Engineer: The target is the copper resistance protein CopC from Roseovarius, and the site is a face of beta strands with adjoining loops.

Its sequence is: MKYLFLFMALALYPLAATAHSAIQETTPLDGAVLLEAPAEIGLNFTDKLRLTAVKARHSNGETQSINLGDYKGFEAEFVFPMQPMGAGSYEVEWRGLGMDGHAMQGTFTFEVE

The starting antibody Fv is: VH: QVQLQQSGGGSVKPGGSLKLSCSASGFTDDKYDMSWVRQTPEKRLEWVASMAQNDFTLYPDTVKGRFTISRDTVKNIVYLQMSSLRSEDTAMYYCVRDEFPKVYWGQGTTVTVSS VL: DVLLTQTPLSLPVSLGEQASISCRSSQSLLSSDGKSYLEWYLQKPGQSPKLLIYKASNRASGVPDRFSGSGSGTDFTLKISRVEAEDLGIYYCFQSANLPTTFGGGTKLEIK

Structure prediction before any mutation:
């Protein structure tokens, strides 16, 4: 008499994650404290996306819509010039579309002393 | 003082066309997101078009191929060209300017599509 | 499409009382930054909608502090601590986390 071994099927877990949103790294780093305002900002994403807007806001009420330049397709790395707005808190908001067409957006912050 | 002033609405028969205008004054940021949102007679709100600050356009499937958003940055006018109009397109149409975190709405323009 | 379900559909109140309006999303509105991209609008009679709350809990400029938003992911609440006559109208939630962007069906705030 023989017993059969029961094999469990390995489910391919859900790398069906459609989260396109994971920013890998920013320049300045999110939450960074700097001595001088940067002349550039950088956005490095885990996956490619199409950026549609980037805006920087200063705690003094000034805002700056960042020129997206030649970035028109799907990329993972972006670098933009930014005009310094002085010492204070900066919040950068970005908007885009993932390669699957889902809306994506996020923010990061840094301080300038 | 900022203002969005809308025009171009009216009554048309099914299959007709209209072009809505949204004229901006007093704004200083030339990089903004623009949207069209309609309100049905039942007071439901529905997004129908967007243009991102880099001119990329987006539409829901309900109007894709029939509606076109465009803008003239010299005149500060945003347009919605509507074609192949249907009775379910009857609504109050609003232009919406997003200058995060500030959002501005026009006064609305009525479009009526009926036999 | 993301369905936003608002409850109640109609909310009669007395002036000076608290009001609470719920918005439930069929999908998470959370972005990678840990913020939920859910807005609240008020449309007063005869007017265009006006932004009250953005990113679930931030009051827009000029909005009185009696308005507060809370929630994350799929469940959101707008509270008005003391209802005033100018608060009457239709409240809409709106999500921009997913395309197409969508509105809730509205909640009419009215006098008892």
């Amino acid at each position: 008499m023989k017993y059969l071994f029961l094999f469990m099927a390995l489910a391919l877990y859900p790398l069906a994650a459609t989260a396109h949103s994971a920013i890998q790294e920013t320049t300045p780093l999110d939450g960074a404290v700097l001595l001088e305002a940067p002349a550039e900002i950088g956005l490095n994403f885990t996956d490619k996306l199409r950026l549609t807007a980037v805006k920087a806001r200063h705690s003094n009420g000034e805002t700056q819509s960042i020129n997206l330049g030649d970035y028109k397709g799907f990329e993972a790395e972006f670098v933009f010039p930014m005009q310094p707005m002085g010492a204070g808190s900066y919040e950068v908001e970005w908007r885009g579309l993932g390669m699957d067409g889902h809306a994506m957006q996020g923010t990061f912050t840094f301080e300038v002393e | 003082q900022v203002q969005l002033q809308q025009s171009g609405g009216g009554s048309v028969k099914p299959g007709g066309s209209l072009k809505l205008s949204c004229s901006a004054s007093g704004f200083t940021d030339d990089k903004y997101d623009m949207s069209w949102v309609r309100q049905t007679p039942e007071k439901r709100l529905e997004w129908v078009a967007s243009m991102a600050q880099n001119d990329f356009t987006l539409y829901p499937d309900t109007v894709k191929g029939r509606f076109t958003i465009s803008r003239d940055t010299v005149k500060n006018i945003v347009y919605l060209q509507m074609s192949s109009l249907r009775s379910e397109d009857t609504a109050m149409y609003y232009c919406v300017r997003d200058e995060f975190p500030k959002v501005y709405w026009g006064q609305g323009t009525t479009v009526t599509v009926s036999s | 499409d993301v369905l936003l379900t608002q409850t109640p559909l109609s909310l009669p109140v007395s002036l000076g009382e608290q009001a609470s309006i719920s918005c439930r999303s069929s999908q998470s509105l959370l972005s990678s930054d840990g913020k939920s991209y859910l807005e609240w609008y008020l449309q007063k009679p005869g007017q265009s909608p006006k932004l009250l709350i953005y990113k679930a809990s931030n009051r827009a400029s000029g909005v009185p502090d009696r308005f507060s938003g809370s929630g994350s992911g799929t469940d959101f609440t707008l509270k008005i601590s003391r209802v005033e006559a100018e608060d009457l109208g239709i409240y809409y939630c709106f999500q921009s986390a997913n395309l197409p962007t969508t509105f809730g069906g509205g909640t009419k705030l009215e006098i008892k």

Analyst: All structures and binding changes here are computational predictions, not observations. Numbering is sequential along each chain. Antibody residues are marked heavy or light; the rest belong to CopC.

Engineer: What comes of heavy D29→Y and L58→W, with light S32→D and N98→F? The originals respectively hydrogen-bond to S65, contact L97, rest against S21 and A22, and graze H102 and A103.

Analyst: Predicted binding is about unchanged, so the start remains the incumbent, our best so far. Heavy W58 adds T52, light D32 bonds to the A22 backbone and light F98 meets H102, but heavy Y29 loses the S65 bond. Gains and losses may cancel.

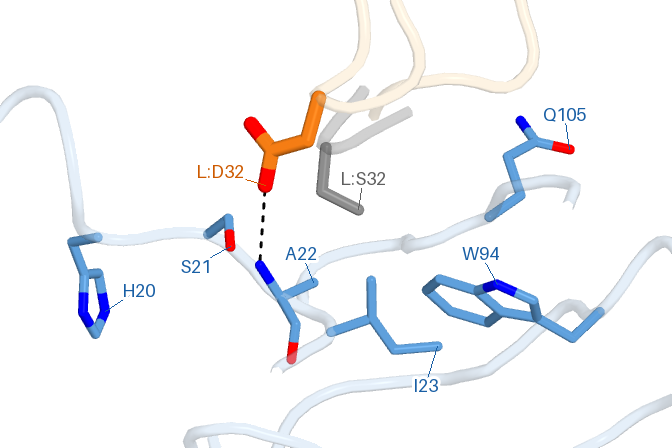
Light S32→D near S21 and A22, with the old side chain gray, the new one orange and the target blue. Throughout, dashed lines are the polar contacts of just the one model drawn; the description keeps to bonds found in a majority of the models.

Engineer: Heavy K31 touches S65, heavy D33 forms a salt bridge with R95, and light L99 lies against L97 and A103. What about heavy K31→Q, heavy D33→F and light L99→F, plus light N98→L near H102?

Analyst: Predicted affinity decreases sharply, with no reliable pose. Removing a charge partner of R95 may contribute.

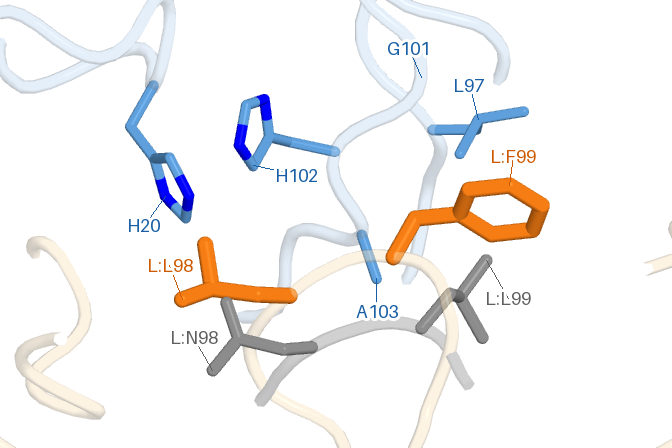
Light L99→F and N98→L near L97, H102 and A103.

Engineer: Take heavy D98→E with light D33→R, Y37→A and N98→T. Heavy D98 also pairs with R95, light D33 contacts G106 and bonds to T107, light Y37 meets Q105, and light N98 skims H102.

Analyst: That design is predicted to bind much more weakly. Its placement is uncertain, so contacts cannot explain why.

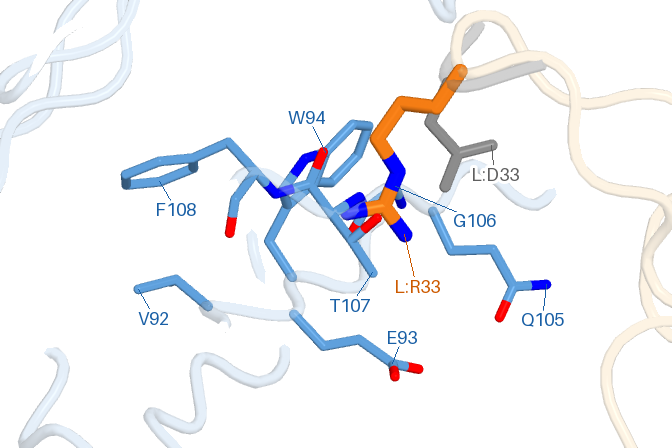
Light D33→R near G106 and T107, overlaid on the incumbent's pose.

Engineer: Light K35 pairs with E91 and bonds to T107. How does light K35→F fare alongside light L99→F, at the L97 and A103 contact?

Analyst: The pair is expected to hurt badly, and no dependable geometry emerges. Phenylalanine cannot supply lysine's polar interactions, though either replacement could be responsible.

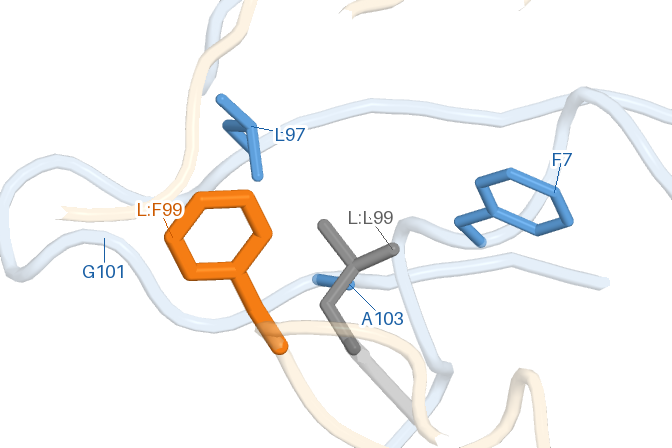
Light L99→F near L97, G101 and A103.

Engineer: And light D33→E with light L99→I, where aspartate bonds to T107 and leucine touches L97 and A103?

Analyst: Predicted binding is weaker, with an unresolved pose. Both replacements preserve chemical character, so length or branching may matter.

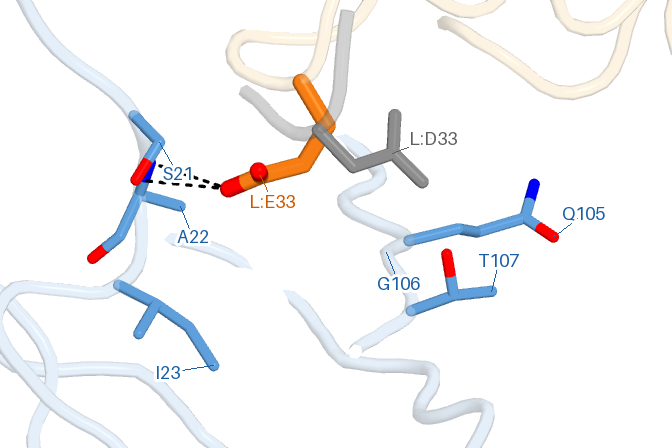
Light D33→E near Q105, G106 and T107.

Engineer: Consider heavy K31→I, A52→Y and Q53→N, with light K35→N. The heavy originals contact S65, T52 and A53 respectively, the glutamine also bonding to the I66 backbone. Light K35 engages E91 and T107.

Analyst: Predicted affinity decreases. Without a trustworthy structure, the cause stays open.

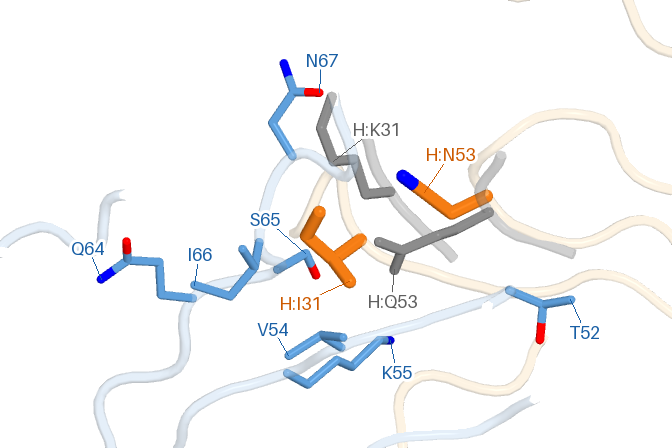
Heavy K31→I and Q53→N near S65 and I66, overlaid on the incumbent's pose.

Engineer: Heavy L58 contacts L97, heavy E99 grazes K55, heavy P101 skims R57, and light Y37 rests against Q105. What do heavy L58→F, E99→D and P101→L do together with light Y37→D?

Analyst: Predicted binding is much weaker. The pose is too uncertain for contacts to point to any one replacement.

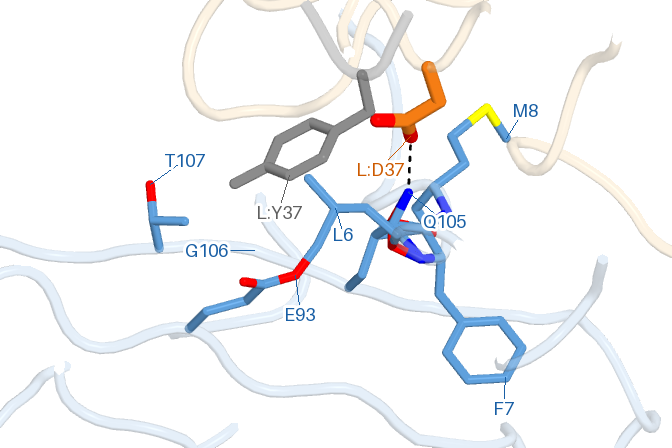
Light Y37→D near E93, Q105 and T107.

Engineer: Suppose heavy K31→I and A52→Y, at S65 and T52, come with heavy P101→D and light L99→Y. The proline only brushes R57, while the leucine covers L97 and A103.

Analyst: This design is predicted to bind much more tightly and becomes the incumbent, carrying all four forward. Heavy D101 forms a salt bridge with R57, heavy I31 reaches N67 as well as S65, and both tyrosines keep their predecessors' partners. Heavy Q53 and N54 exchange some contacts for bonds to the L68 and G69 backbone. Giving positive R57 a negative partner plausibly helps, but no replacement is isolated.

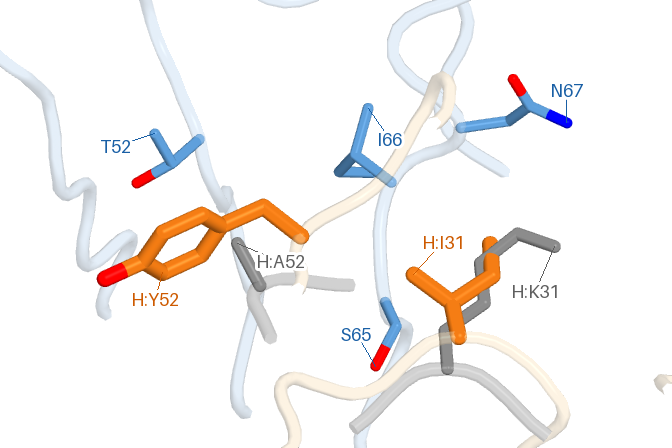
Heavy K31→I and A52→Y near T52, S65 and N67.

Engineer: Heavy F100 now lies across A53, V54, K55, E93 and R95, and heavy D101 pairs with R57. What do heavy F100→A and D101→E do?

Analyst: Predicted binding is far weaker, and the pose is uncertain. Alanine probably cannot cover the surface the ring spans, though the longer acid may also fit poorly.

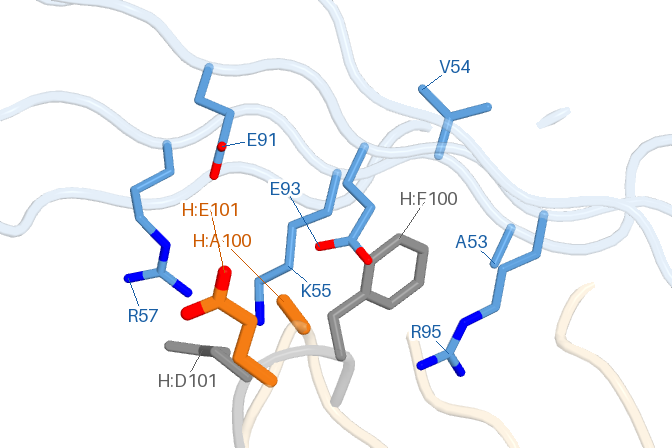
Heavy F100→A and D101→E near K55, R57 and R95, overlaid on the incumbent's pose.

Engineer: What about heavy F100→G at that same patch, with light A97→T, where alanine grazes H102 and A103?

Analyst: They are expected to hurt greatly. No reliable contacts are available, but losing the ring and loosening the loop with glycine is a plausible cause.

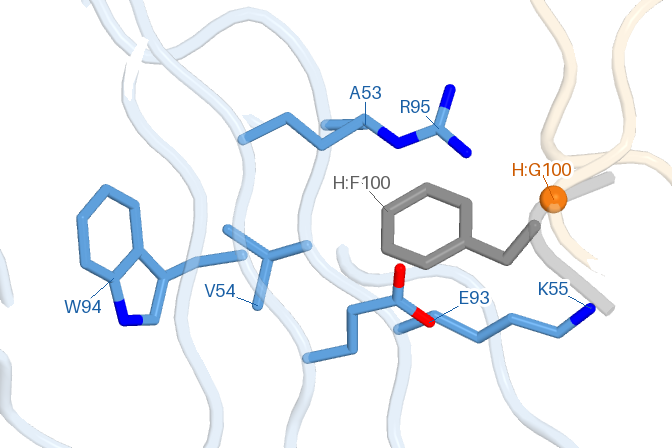
Heavy F100→G near K55, E93 and R95.

Engineer: Heavy D29 bonds to S65, and light Y99 rests on L97 and A103. How do heavy D29→E and light Y99→D compare?

Analyst: Predicted affinity decreases steeply. Heavy E29 keeps S65 and adds a salt bridge to K55, but light D99 leaves its patch for H102, and heavy Q53 and N54 lose bonds to the target backbone. A charge probably suits nonpolar L97 and A103 poorly.

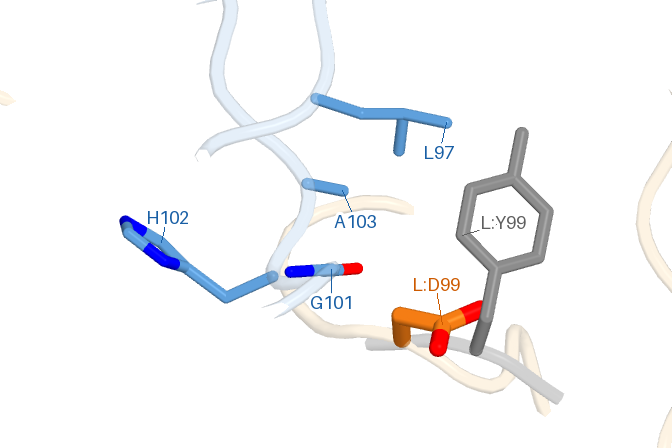
Light Y99→D near L97, H102 and A103.

Engineer: Light K35 bonds to T107, and light Y37 leans on Q105. What follows from light K35→N and Y37→T?

Analyst: Predicted binding is stronger, and both replacements enter the incumbent. The smaller side chains only skim Q105, and light S96 loses its backbone bond to that residue. The contacts do not explain the gain.

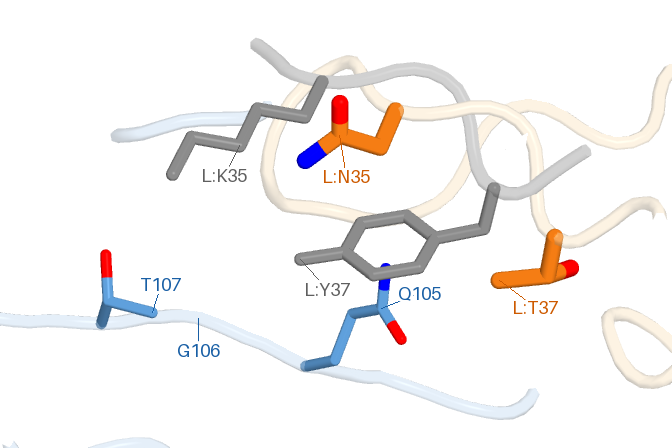
Light Y37→T and K35→N near Q105 and T107.

Engineer: Now take heavy D98→A, F100→Y and D101→N, with light T37→N. The acids pair with R95 and R57, the phenylalanine spans its patch and bonds to R95 through its backbone, and the threonine brushes Q105.

Analyst: The design is predicted to bind far more weakly, with no settled pose. Neutralizing two partners of target arginines is a likely contributor.

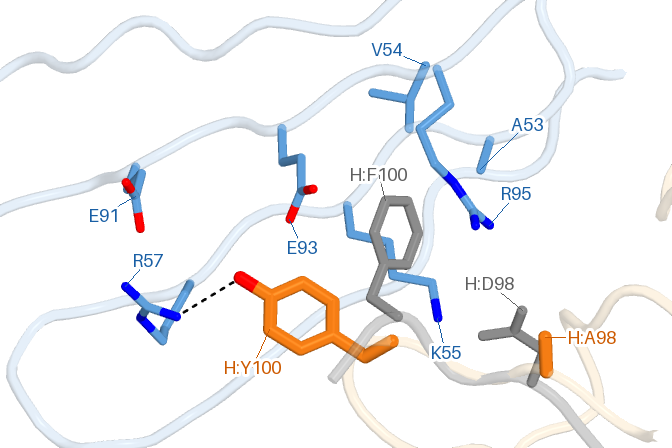
Heavy F100→Y and D98→A near K55, E93 and R95.

Engineer: And heavy F100→Y on that patch with just heavy Y52→S, whose tyrosine touches T52?

Analyst: Predicted binding is much weaker. Heavy S52 still meets T52, but heavy Y100 lacks the V54 and E93 contacts, and heavy N54 loses G69 and K72. The ring's added hydroxyl may disturb its fit, or the small serine may let its loop shift.

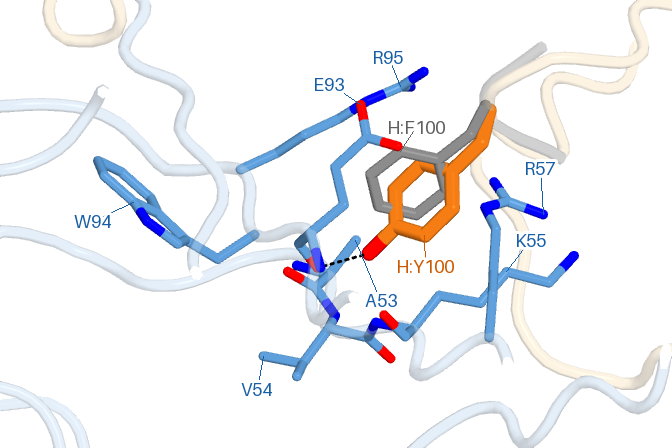
Heavy F100→Y near A53, K55 and R95.

Engineer: Heavy I31 contacts S65 and N67, light D33 engages Q105 and G106, light T37 grazes Q105, and light N98 bonds to H102. What of heavy I31→T with light D33→V, T37→I and N98→E?

Analyst: Predicted affinity decreases greatly, and the arrangement is unclear. Valine cannot make aspartate's side-chain hydrogen bond, which is one possible cause among several.

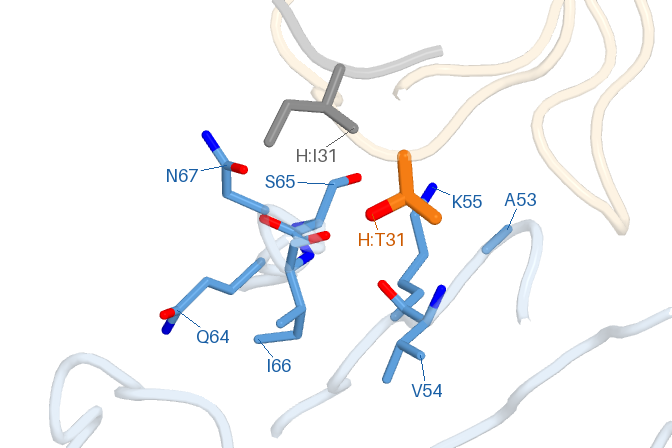
Heavy I31→T near S65 and N67, overlaid on the incumbent's pose.

Engineer: Heavy F56 sits against R50, T52 and L97, while light S31, S32 and D33 all hydrogen-bond to Q105. What happens with heavy F56→Y and light S31→Y, S32→N and D33→N?

Analyst: The combination is expected to hurt severely. Heavy Y56 loses T52, light Y31 meets A103 and M104, light N32 meets A22, and light N33 hardly reaches the target. The new packing seemingly cannot make up for the lost Q105 bonds and T52 contact.

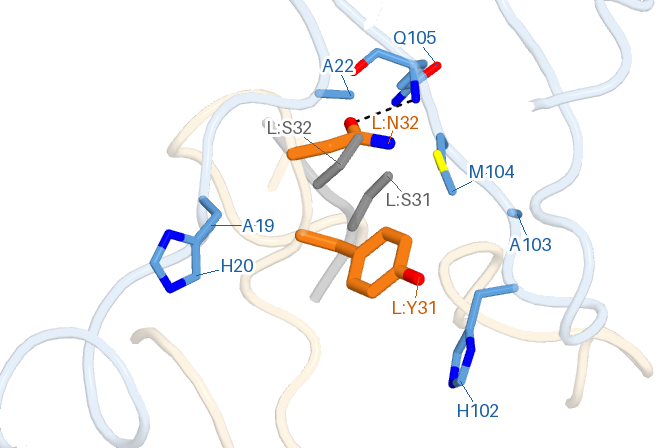
Light S32→N and S31→Y near A22, M104 and Q105.

Engineer: How about heavy F56→M, at R50, T52 and L97, with light S32→Y, where serine bonds to the Q105 backbone?

Analyst: Much weaker binding is predicted. Heavy M56 keeps R50 and L97 but not T52, and light Y32 trades the hydrogen bond for contact with H20, A22 and M104. Either loss could matter.

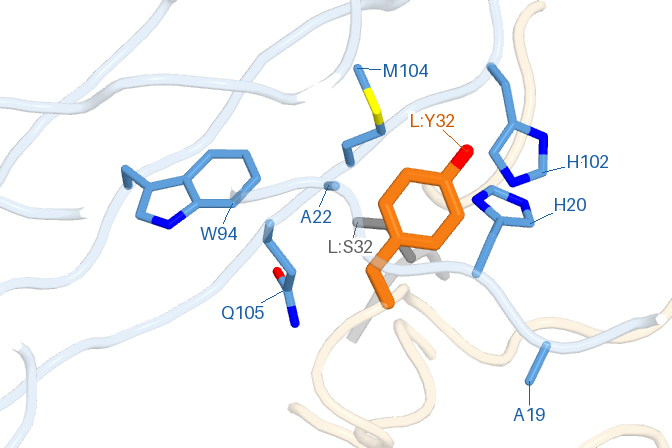
Light S32→Y near H20, A22 and M104.

Engineer: Consider heavy D29→N, Y52→R and F56→L, with light T37→V. The originals respectively bond to S65, touch T52, span R50, T52 and L97, and skim Q105.

Analyst: Predicted affinity decreases sharply. Heavy N29 and R52 keep their partners and light V37 settles against Q105, but heavy L56 retains only R50. Heavy Q53 and N54 also lose bonds to I66 and G69. Reduced coverage may be responsible, as may placing arginine against an arginine-rich face.

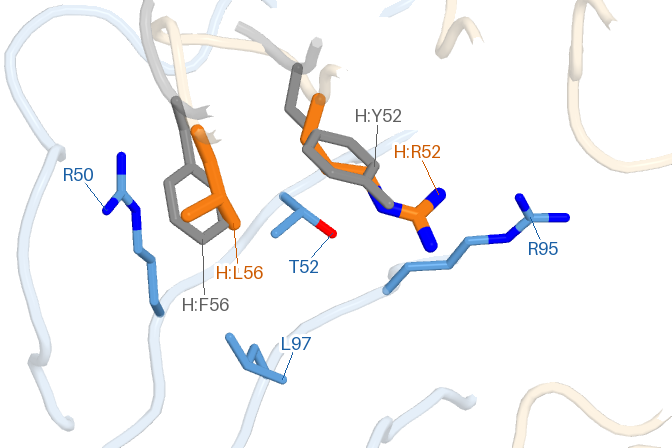
Heavy F56→L and Y52→R near R50, T52 and L97.

Engineer: Which design is best overall?

Analyst: The incumbent with heavy K31→I, A52→Y and P101→D, and light K35→N, Y37→T and L99→Y. It is predicted to bind much more tightly than the start, with moderate confidence in its interface.

Its sequence is: VH: QVQLQQSGGGSVKPGGSLKLSCSASGFTDDIYDMSWVRQTPEKRLEWVASMYQNDFTLYPDTVKGRFTISRDTVKNIVYLQMSSLRSEDTAMYYCVRDEFDKVYWGQGTTVTVSS VL: DVLLTQTPLSLPVSLGEQASISCRSSQSLLSSDGNSTLEWYLQKPGQSPKLLIYKASNRASGVPDRFSGSGSGTDFTLKISRVEAEDLGIYYCFQSANYPTTFGGGTKLEIK

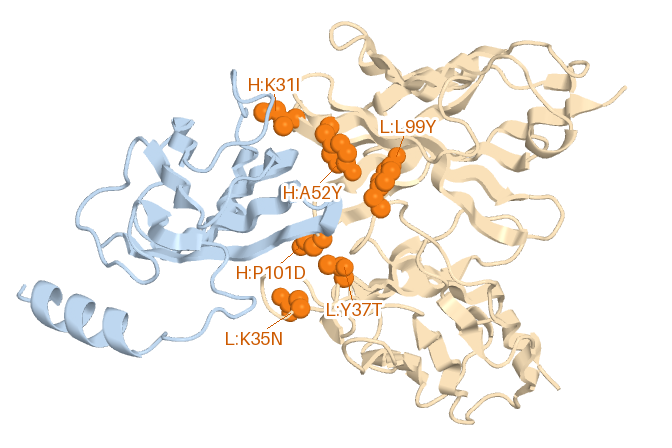
The final complex, with CopC pale blue, the antibody pale orange and side chains differing from the start as orange spheres.

Engineer: What does this target want from a binder?

Analyst: The predictions favor aspartates at heavy 98 and 101 facing R95 and R57, and phenylalanines at heavy 100 and 56 spread over the strands. Heavy I31 and Y52 pack nearby, heavy Q53 and N54 offer amides to the backbone of the loop from I66 to Y71, and light K55 pairs with E93. Around Q105, they favor small hydrogen-bonding residues at light 31 to 33, with asparagine and threonine together at light 35 and 37. Tyrosine at light 99 is retained, though it is not among the final interface's main contacts.

They disfavor designs that replace either phenylalanine, neutralize those aspartates, put bulky rings at light 31 or 32, or place an acid at light 99. Because replacements always come in groups, each of these preferences is an inference.